Mutating a minibinder against small nuclear ribonucleoprotein polypeptide A'

The target, small nuclear ribonucleoprotein polypeptide A': MVKLTNLGATLDQFDAIDFSDNEIRKLDGFPLLRRLKTLLMNNNRICRIGEGLEQALPSLTELVLTNNNISELGELDPLSSIKSLTYLSILRNPVTNKKHYRLYVIYKVPQVRVLDFQKVKLKVSLSPSDGTPDGDLFSY

The starting 64-residue minibinder: NIRAYSGDKERLRPRLRRKIEELMAKTDDEETKEELEQLEEILEGGAVQAVKSYLKENFGVVDD

Computed backbone of the complex, before any changes:
């Protein structure tokens, strides 16, 4: 749990904050940080992501969650609301081992252009004119 | 344990590019070269602090 309410004015002058190597369990509790573009959360114990992060972090562009404890695909859903999010890494989280993990993130968080330090490729629709797409995505 | 930055990423980007190129010159491993090439593309796309973090975590590059 991140509790930064007393530091809002101080932290709102930075465009990047590194919270790596702590014992944070939930990505939540940020004060309004209008300038923050990059949030580094490596090596914590995050298993939950709060709703409404875009309200506190309206400019957030880069989020690195490497080596945390996110285990279920649905826990990633709140990230869909962060429309400025362009770079995302969830490497070394249990969730990366889930079936269809990369496809799930690409569909759920379509604003992300680089996932796990690999560019998201444009979806290529090769569906026949009369066919229904088989759900086969060419993003890697 | 908190570090915060208010920086001109345009000053940091060239330093990270140089470090990536130095790493590429030191390795014979093709997978590592491909990894570093992709990291350089991401750096040029604007993810400066994320790339710095990756270099620290995976290549031991420390911030000067």
């Amino acid at each position: 749990m991140v509790k930064l309410t007393n530091l809002g004015a101080t932290l709102d002058q930075f465009d990047a904050i590194d919270f790596s190597d702590n014992e944070i369990r939930k990505l939540d509790g940020f004060p309004l940080l209008r300038r923050l573009k990059t949030l580094l959360m490596n090596n914590n114990r995050i298993c939950r992501i709060g709703e409404g992060l875009e309200q506190a972090l309206p400019s957030l562009t880069e989020l690195v969650l490497t080596n945390n404890n996110i285990s279920e695909l649905g826990e990633l859903d709140p990230l869909s609301s962060i429309k400025s999010l362009t770079y995302l890494s969830i490497l070394r989280n249990p969730v990366t081992n889930k079936k269809h993990y990369r496809l799930y993130v690409i569909y759920k968080v379509p604003q992300v252009r680089v996932l796990d330090f690999q560019k998201v490729k444009l979806k290529v629709s090769l569906s026949p004119s009369d066919g229904t797409p088989d759900g086969d995505l060419f993003s890697y | 344990n908190i570090r915060a930055y208010s920086g001109d990423k345009e000053r940091l980007r060239p330093r990270l590019r140089r470090k990536i190129e130095e790493l590429m010159a030191k390795t014979d491993d093709e997978e590592t070269k491909e990894e570093l090439e992709q990291l350089e593309e991401i750096l040029e796309g604007g993810a400066v602090q994320a790339v710095k973090s990756y270099l620290k975590e995976n290549f031991g590059v420390v911030d000067d």

The site spans an exposed strand edge, target Asp15 to Asp18, and a neighboring surface bearing target Tyr87, Val114 and Phe117. The binder pairs a short strand with that edge and sets two helices against the surface. All structures and outcomes here are computed predictions, with no binding measured. Mutations are always in the binder, and each step builds on the running best.

Problem 1. Asn1 hydrogen-bonds through its backbone to target Asn22, and Ala4 rests on target Phe14. Would Asn1 to Pro with Ala4 to Leu mature affinity?

Solution. Yes, predicted affinity improves, and both mutations carry forward. Pro1 keeps the bond and adds contact with target Asp21, while Leu4 reaches target Ile17 as well as Phe14. Either residue's extra packing may explain the gain.

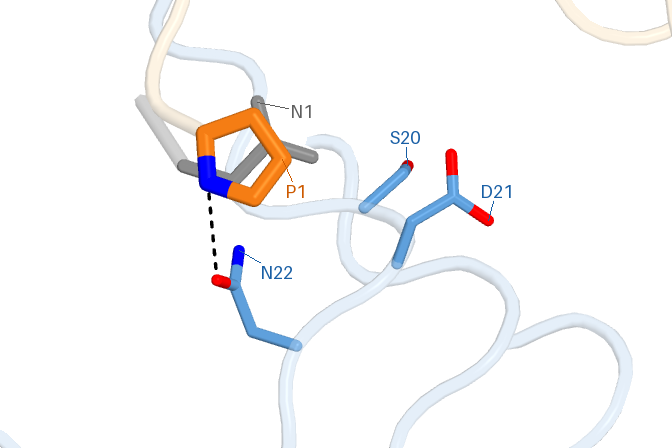
Asn1 to Pro beside target Asp21 and Asn22, with the old side chain gray, the new one orange and target residues blue. Throughout, dashed lines are the polar contacts of just the one model drawn; only those that persist from model to model count as bonds in the text.

Problem 2. Gln38 grazes target Phe117, Gln118 and Lys119. Glu57 hydrogen-bonds to target Asn43, near the like-charged Asp21. How does Gln38 to Met with Glu57 to Gln compare with the running best?

Solution. It is predicted to fall short. Met38 meets target Gln118 and Gln57 keeps the bond, but binder Ser53 leaves target Leu40. With other contacts also forming, the cause is unclear.

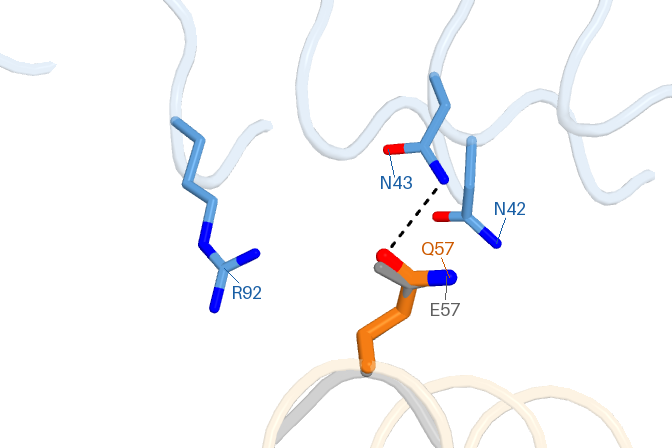
Glu57 to Gln near target Asn43 and Arg92.

Problem 3. Val51 brushes target Phe117, and Glu57 bonds to target Asn43. How would Val51 to Phe with Glu57 to Ser change the interaction?

Solution. It is expected to weaken greatly, and no reliable bound arrangement emerges. Crowding by the ring or serine's shorter reach could be responsible.

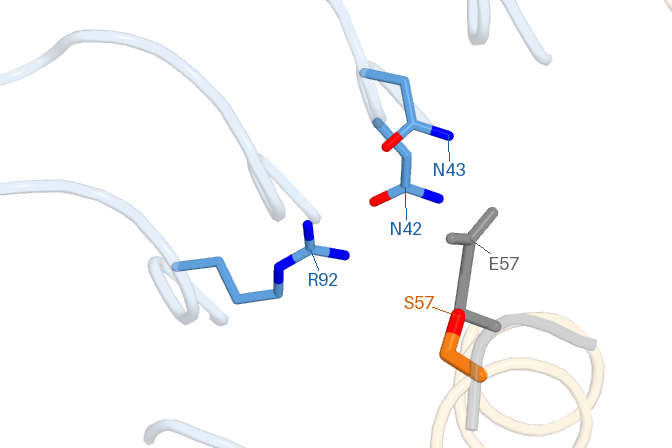
Glu57 to Ser near target Asn42 and Asn43.

Problem 4. Ser6 hydrogen-bonds to target Gln13 and Arg35 and touches Phe14, while Glu41 forms a salt bridge with target Lys119. Does Ser6 to Gly with Glu41 to Lys leave affinity intact?

Solution. No, predicted affinity drops. Both new residues make only glancing contact, probably because glycine lacks the hydroxyl and lysine faces another positive charge.

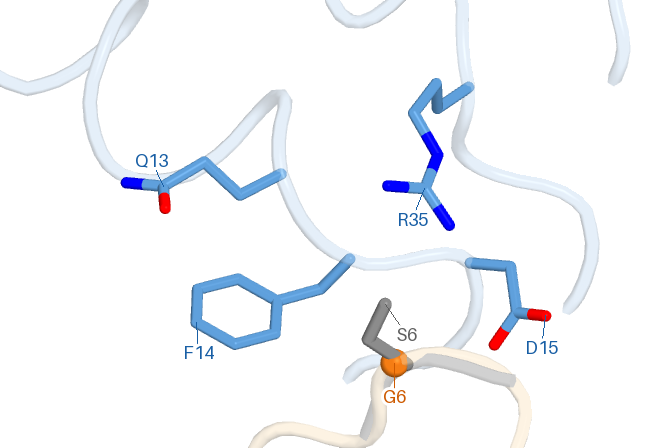
Ser6 to Gly beside target Gln13, Phe14 and Arg35.

Problem 5. Tyr5 pairs its backbone with target Asp15 and Ala16 and covers the latter, while Val51 skims target Phe117. Gain, loss or no change from Tyr5 to Arg with Val51 to Ile?

Solution. A large predicted loss. Arg5 keeps the pairing and Ile51 settles against target Phe117, though binder Ala50 loses its backbone bond to target Glu62. These contacts hardly explain so steep a drop.

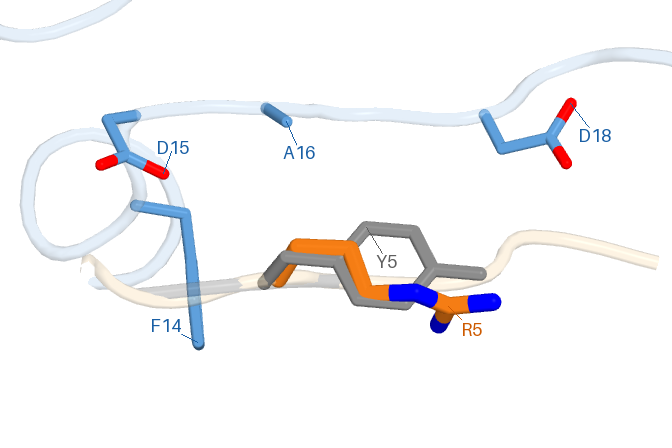
Tyr5 to Arg beside target Asp15, Ala16 and Asp18.

Problem 6. Leu4 lies against target Phe14 and Ile17, and Tyr5 against target Ala16. Would binding be better or worse after Leu4 to Gln with Tyr5 to Lys?

Solution. Far worse, by prediction, with no dependable placement of the binder. Flexible polar side chains probably suit these hydrophobic partners poorly.

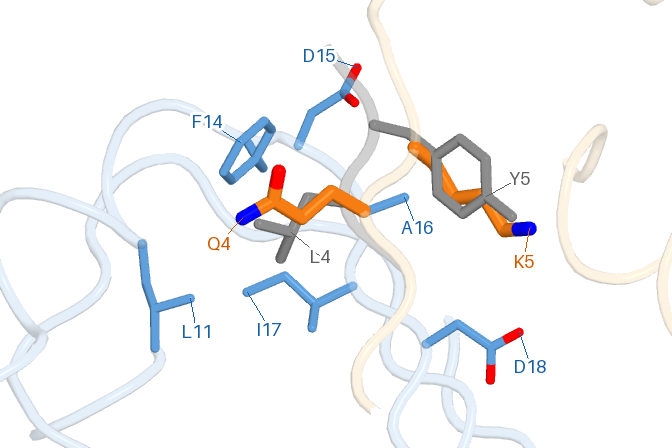
Leu4 to Gln and Tyr5 to Lys near target Phe14, Ala16 and Ile17.

Problem 7. The Gly7 backbone bonds to target Asp15, and Gly46 lightly contacts target Glu62 and Tyr87. Would Gly7 to Asn with Gly46 to Trp count as affinity maturation?

Solution. No, computed affinity erodes sharply, and the binder's position becomes uncertain. One or both loops may need glycine's small size or backbone freedom.

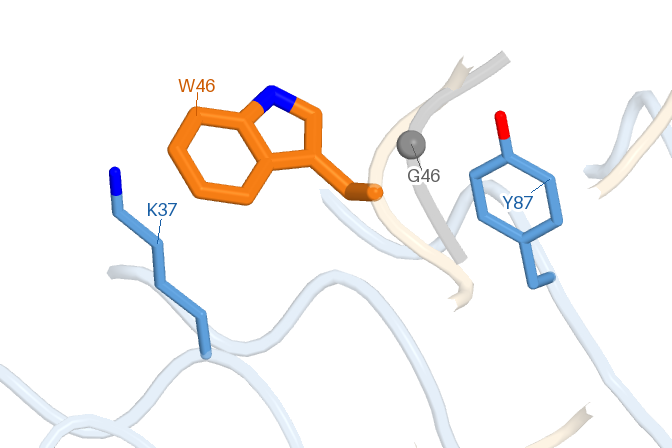
Gly46 to Trp near target Lys37 and Tyr87.

Problem 8. Glu31 has no stable target contact, and Gln49 touches target Thr38. How does Glu31 to Asp with Gln49 to Tyr fare against the running best?

Solution. It is predicted to outperform it by far, and both mutations are kept. Asp31 remains unengaged, while Tyr49 covers target Ala16 and Thr38 and hydrogen-bonds to Asp15. A hydroxyl-tipped ring plausibly suits this partly polar patch, though neither mutation is tested alone.

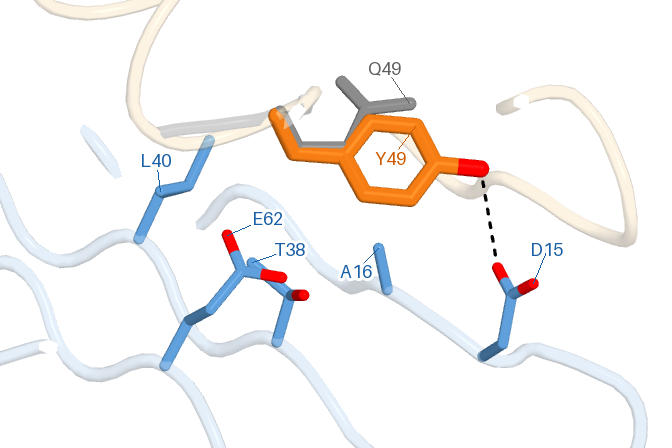
Gln49 to Tyr beside target Asp15, Ala16 and Thr38.

Problem 9. Ile2 leans on target Phe19, and Glu57 bonds to target Asn43. What would Ile2 to Val with Glu57 to Gln do to the interaction?

Solution. Little change is predicted, so the running best stands. Both contacts survive, suggesting that position 57 needs no charge and that Met38 may have been the liability in step 2.

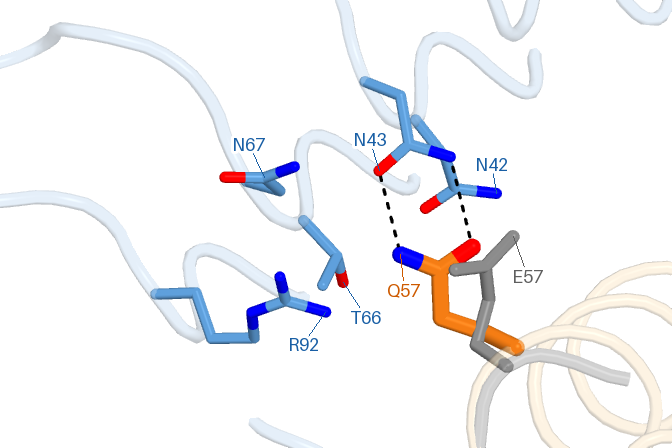
Glu57 to Gln among target Asn43, Asn67 and Arg92.

Problem 10. Leu4 contacts target Phe14 and Ile17, and Ala47 contacts target Glu62 and Tyr87. Does affinity survive Leu4 to Phe with Ala47 to Gln?

Solution. No, modelled affinity falls steeply. Both keep their partners and Phe4 adds target Leu11, but binder Arg3 and Lys9 lose salt bridges to target Asp18 and Glu62. The added bulk may shift the binder.

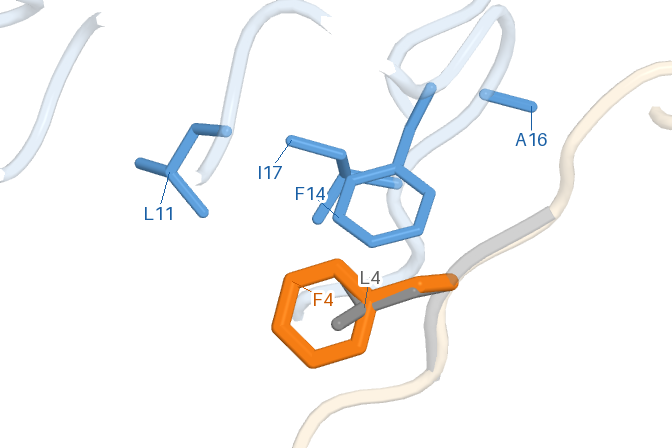
Leu4 to Phe among target Leu11, Phe14 and Ile17.

Problem 11. Arg3 holds target Asp18 by backbone pairing and a salt bridge, while Tyr49 spans target Asp15, Ala16 and Thr38. Gain, loss or no change from Arg3 to Gln with Tyr49 to Thr?

Solution. A heavy computed loss. Gln3 retains only the pairing, and Thr49 adds target Leu40 but drops the Asp15 bond. Losing these side-chain links to the acidic edge probably contributes.

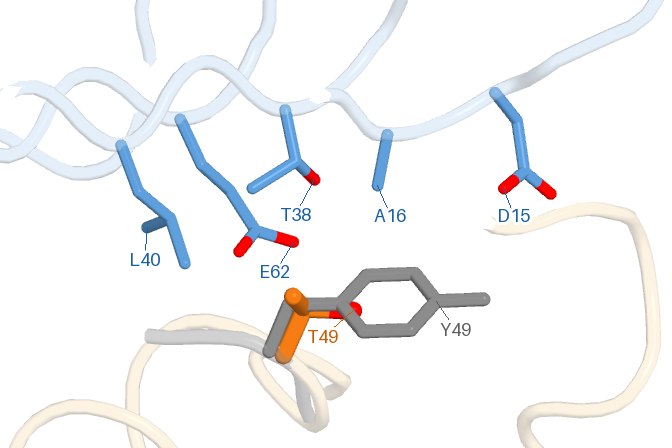
Tyr49 to Thr near target Asp15, Thr38 and Leu40.

Problem 12. Ala50 touches target Phe117 and bonds through its backbone to Glu62. Ser53 touches target Leu40 and bonds to Asn42. Is binding better or worse after Ala50 to Arg with Ser53 to Gln?

Solution. Much worse, the prediction suggests, and it yields no trustworthy complex. This helix face likely lacks room for long side chains at one or both positions.

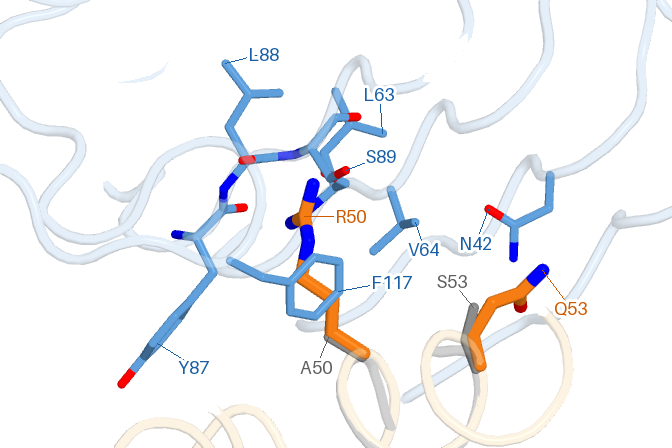
Ala50 to Arg and Ser53 to Gln, laid onto the earlier design's pose, near target Asn42, Tyr87 and Phe117.

Problem 13. Lys26 makes no lasting target contact, and the Gly45 backbone bonds to target Tyr87. Would Lys26 to Arg with Gly45 to Glu mature affinity?

Solution. No, predicted affinity stays about flat, and neither is kept. Arg26 finds no partner, while Glu45 trades the bond for a salt bridge with target Lys119, perhaps an even exchange.

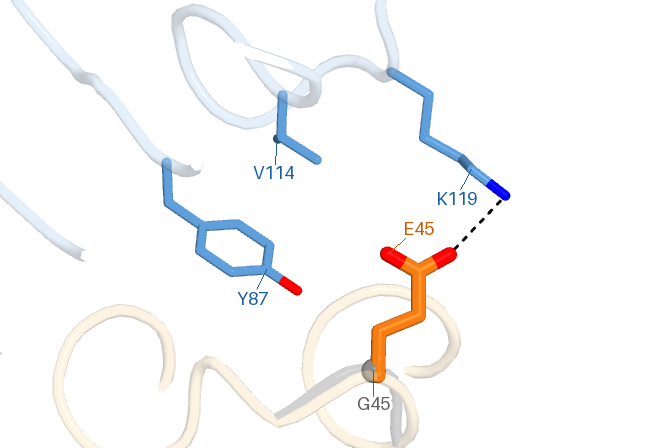
Gly45 to Glu near target Tyr87 and Lys119.

Problem 14. Tyr5 pairs with target Asp15 and Ala16, and Ser6 engages target Gln13 and Phe14. How does Tyr5 to Val with Ser6 to Phe compare with the running best?

Solution. Its predicted affinity is lower. Both positions still pack, but hydrogen bonds to target Gln13 and Asp15 disappear, suggesting that this end of the strand loosens.

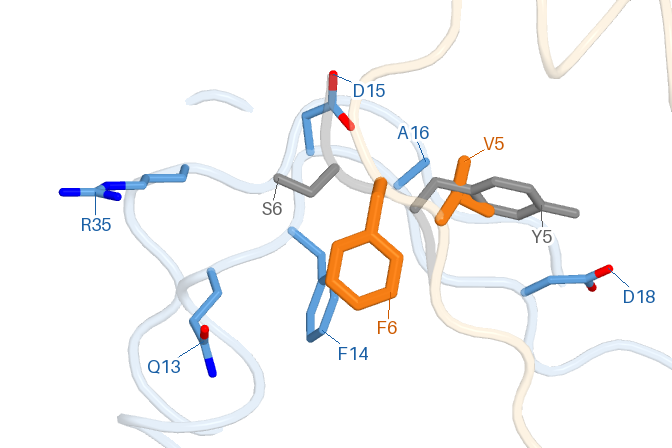
Tyr5 to Val and Ser6 to Phe along target Gln13 to Ala16.

Problem 15. Pro1 meets target Asp21 and Asn22, and Ser53 meets target Leu40 and Asn42. How would Pro1 to Tyr with Ser53 to Asn alter the interaction?

Solution. It is predicted to weaken considerably. Both keep their hydrogen bonds but lose their packing, and three bonds elsewhere break. The larger residues may seat poorly.

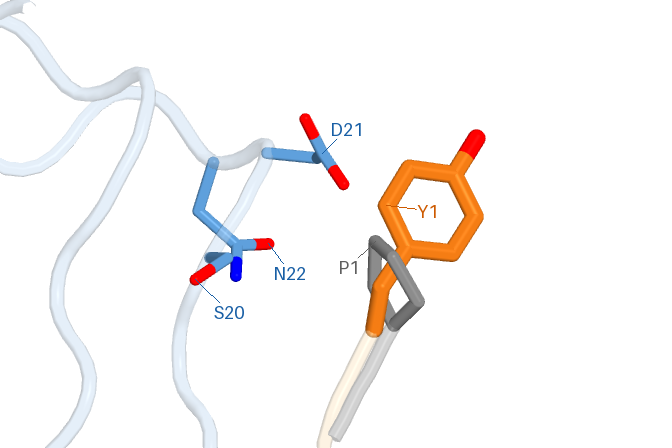
Pro1 to Tyr beside target Asp21 and Asn22.

Problem 16. Ile2 sits on target Phe19, while Ser6 contacts target Gln13 and Phe14. Does Ile2 to Thr with Ser6 to Thr preserve affinity?

Solution. No, computed affinity declines. Thr6 keeps serine's contacts, but Thr2 leaves target Phe19 for Asp18 and Ser20, and binder Arg3 loses its salt bridge. A polar residue at position 2 may pull the terminus out of place.

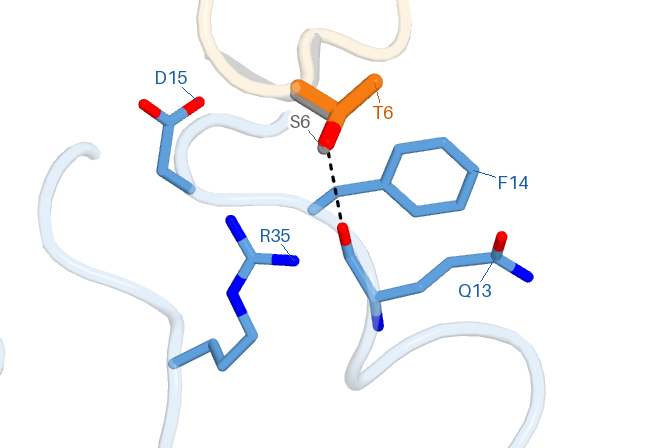
Ser6 to Thr beside target Gln13 and Phe14.

Problem 17. Tyr5 and Tyr49 both touch target Ala16, and Tyr49 also bonds to target Asp15. Gain, loss or no change from Tyr5 to Phe with Tyr49 to Trp?

Solution. A predicted loss. Strand pairing and packing persist, but Trp49 lacks the bond to target Asp15, hinting that an aromatic ring alone cannot replace tyrosine.

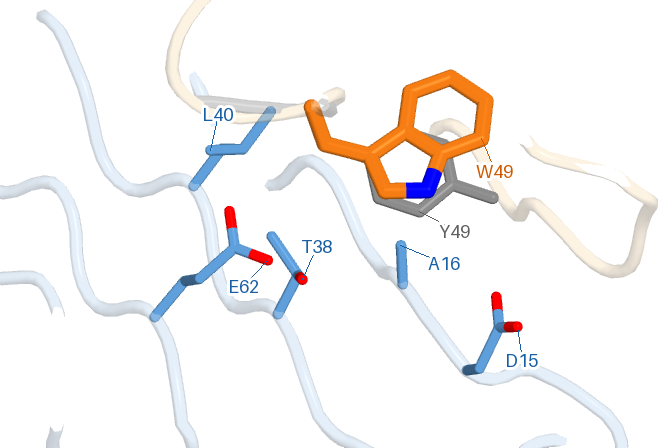
Tyr49 to Trp beside target Asp15, Ala16 and Thr38.

Problem 18. Gly7 bonds to target Asp15, and Glu57 to target Asn43. Would the binder do better or worse after Gly7 to Val with Glu57 to Pro?

Solution. Far worse, as modelled. Both bonds vanish, along with several elsewhere. Valine may strain the loop, and proline probably disrupts the helix.

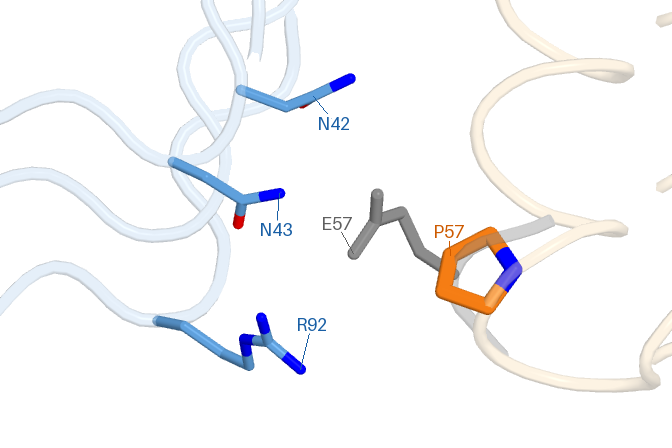
Glu57 to Pro near target Asn42 and Asn43.

Problem 19. Ile2 touches target Phe19, and Ile42 nestles among target Tyr87, Val114 and Phe117. Would Ile2 to Ala with Ile42 to Pro be affinity-maturing?

Solution. No, predicted affinity erodes severely. Ala2 still reaches target Phe19, but Pro42 retains only target Tyr87. Lost hydrophobic packing and a distorted helix are plausible causes.

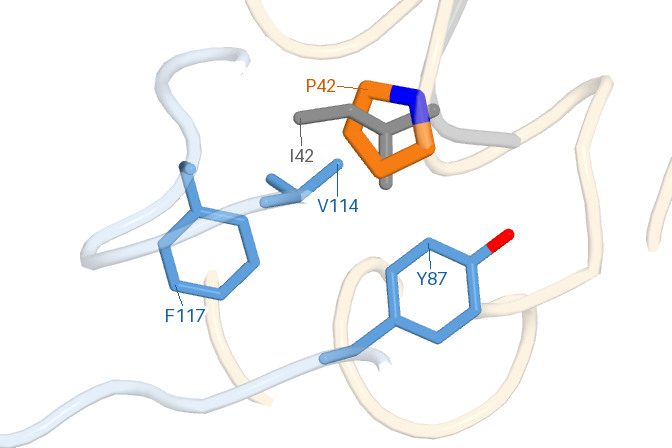
Ile42 to Pro beside target Tyr87, Val114 and Phe117.

The overall best comes from step 8 and is predicted to bind far better than the start. It carries Asn1 to Pro, Ala4 to Leu, Glu31 to Asp and Gln49 to Tyr.

Its sequence: PIRLYSGDKERLRPRLRRKIEELMAKTDDEDTKEELEQLEEILEGGAVYAVKSYLKENFGVVDD

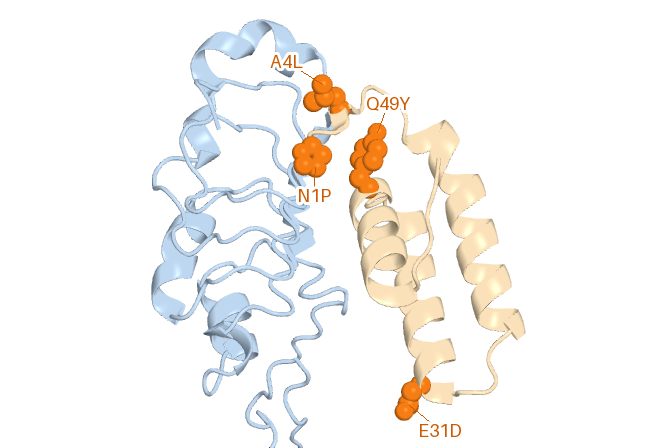
The final complex, with the target pale blue, the binder pale orange and side chains that differ from the start as orange spheres.

Because mutations come in pairs, preferences at single positions are inferences. Along the target's strand edge, the predictions favor a paired binder strand with Pro1, an aliphatic residue at position 2, Arg3 opposite target Asp18, and Leu4 against target Phe14 and Ile17, followed by Tyr5, Ser6 and Gly7.

On the binder's helices, they favor hydrophobic Ile42 against target Tyr87, Val114 and Phe117, acidic Glu41 facing target Lys119, and Tyr49 both packing and bonding to target Asp15. Binder positions 50 and 53 appear best kept small, while 57 seems to accept Glu or Gln. The predictions discourage proline in these helices, polar replacements at hydrophobic contacts, and extra bulk where the fit is already close.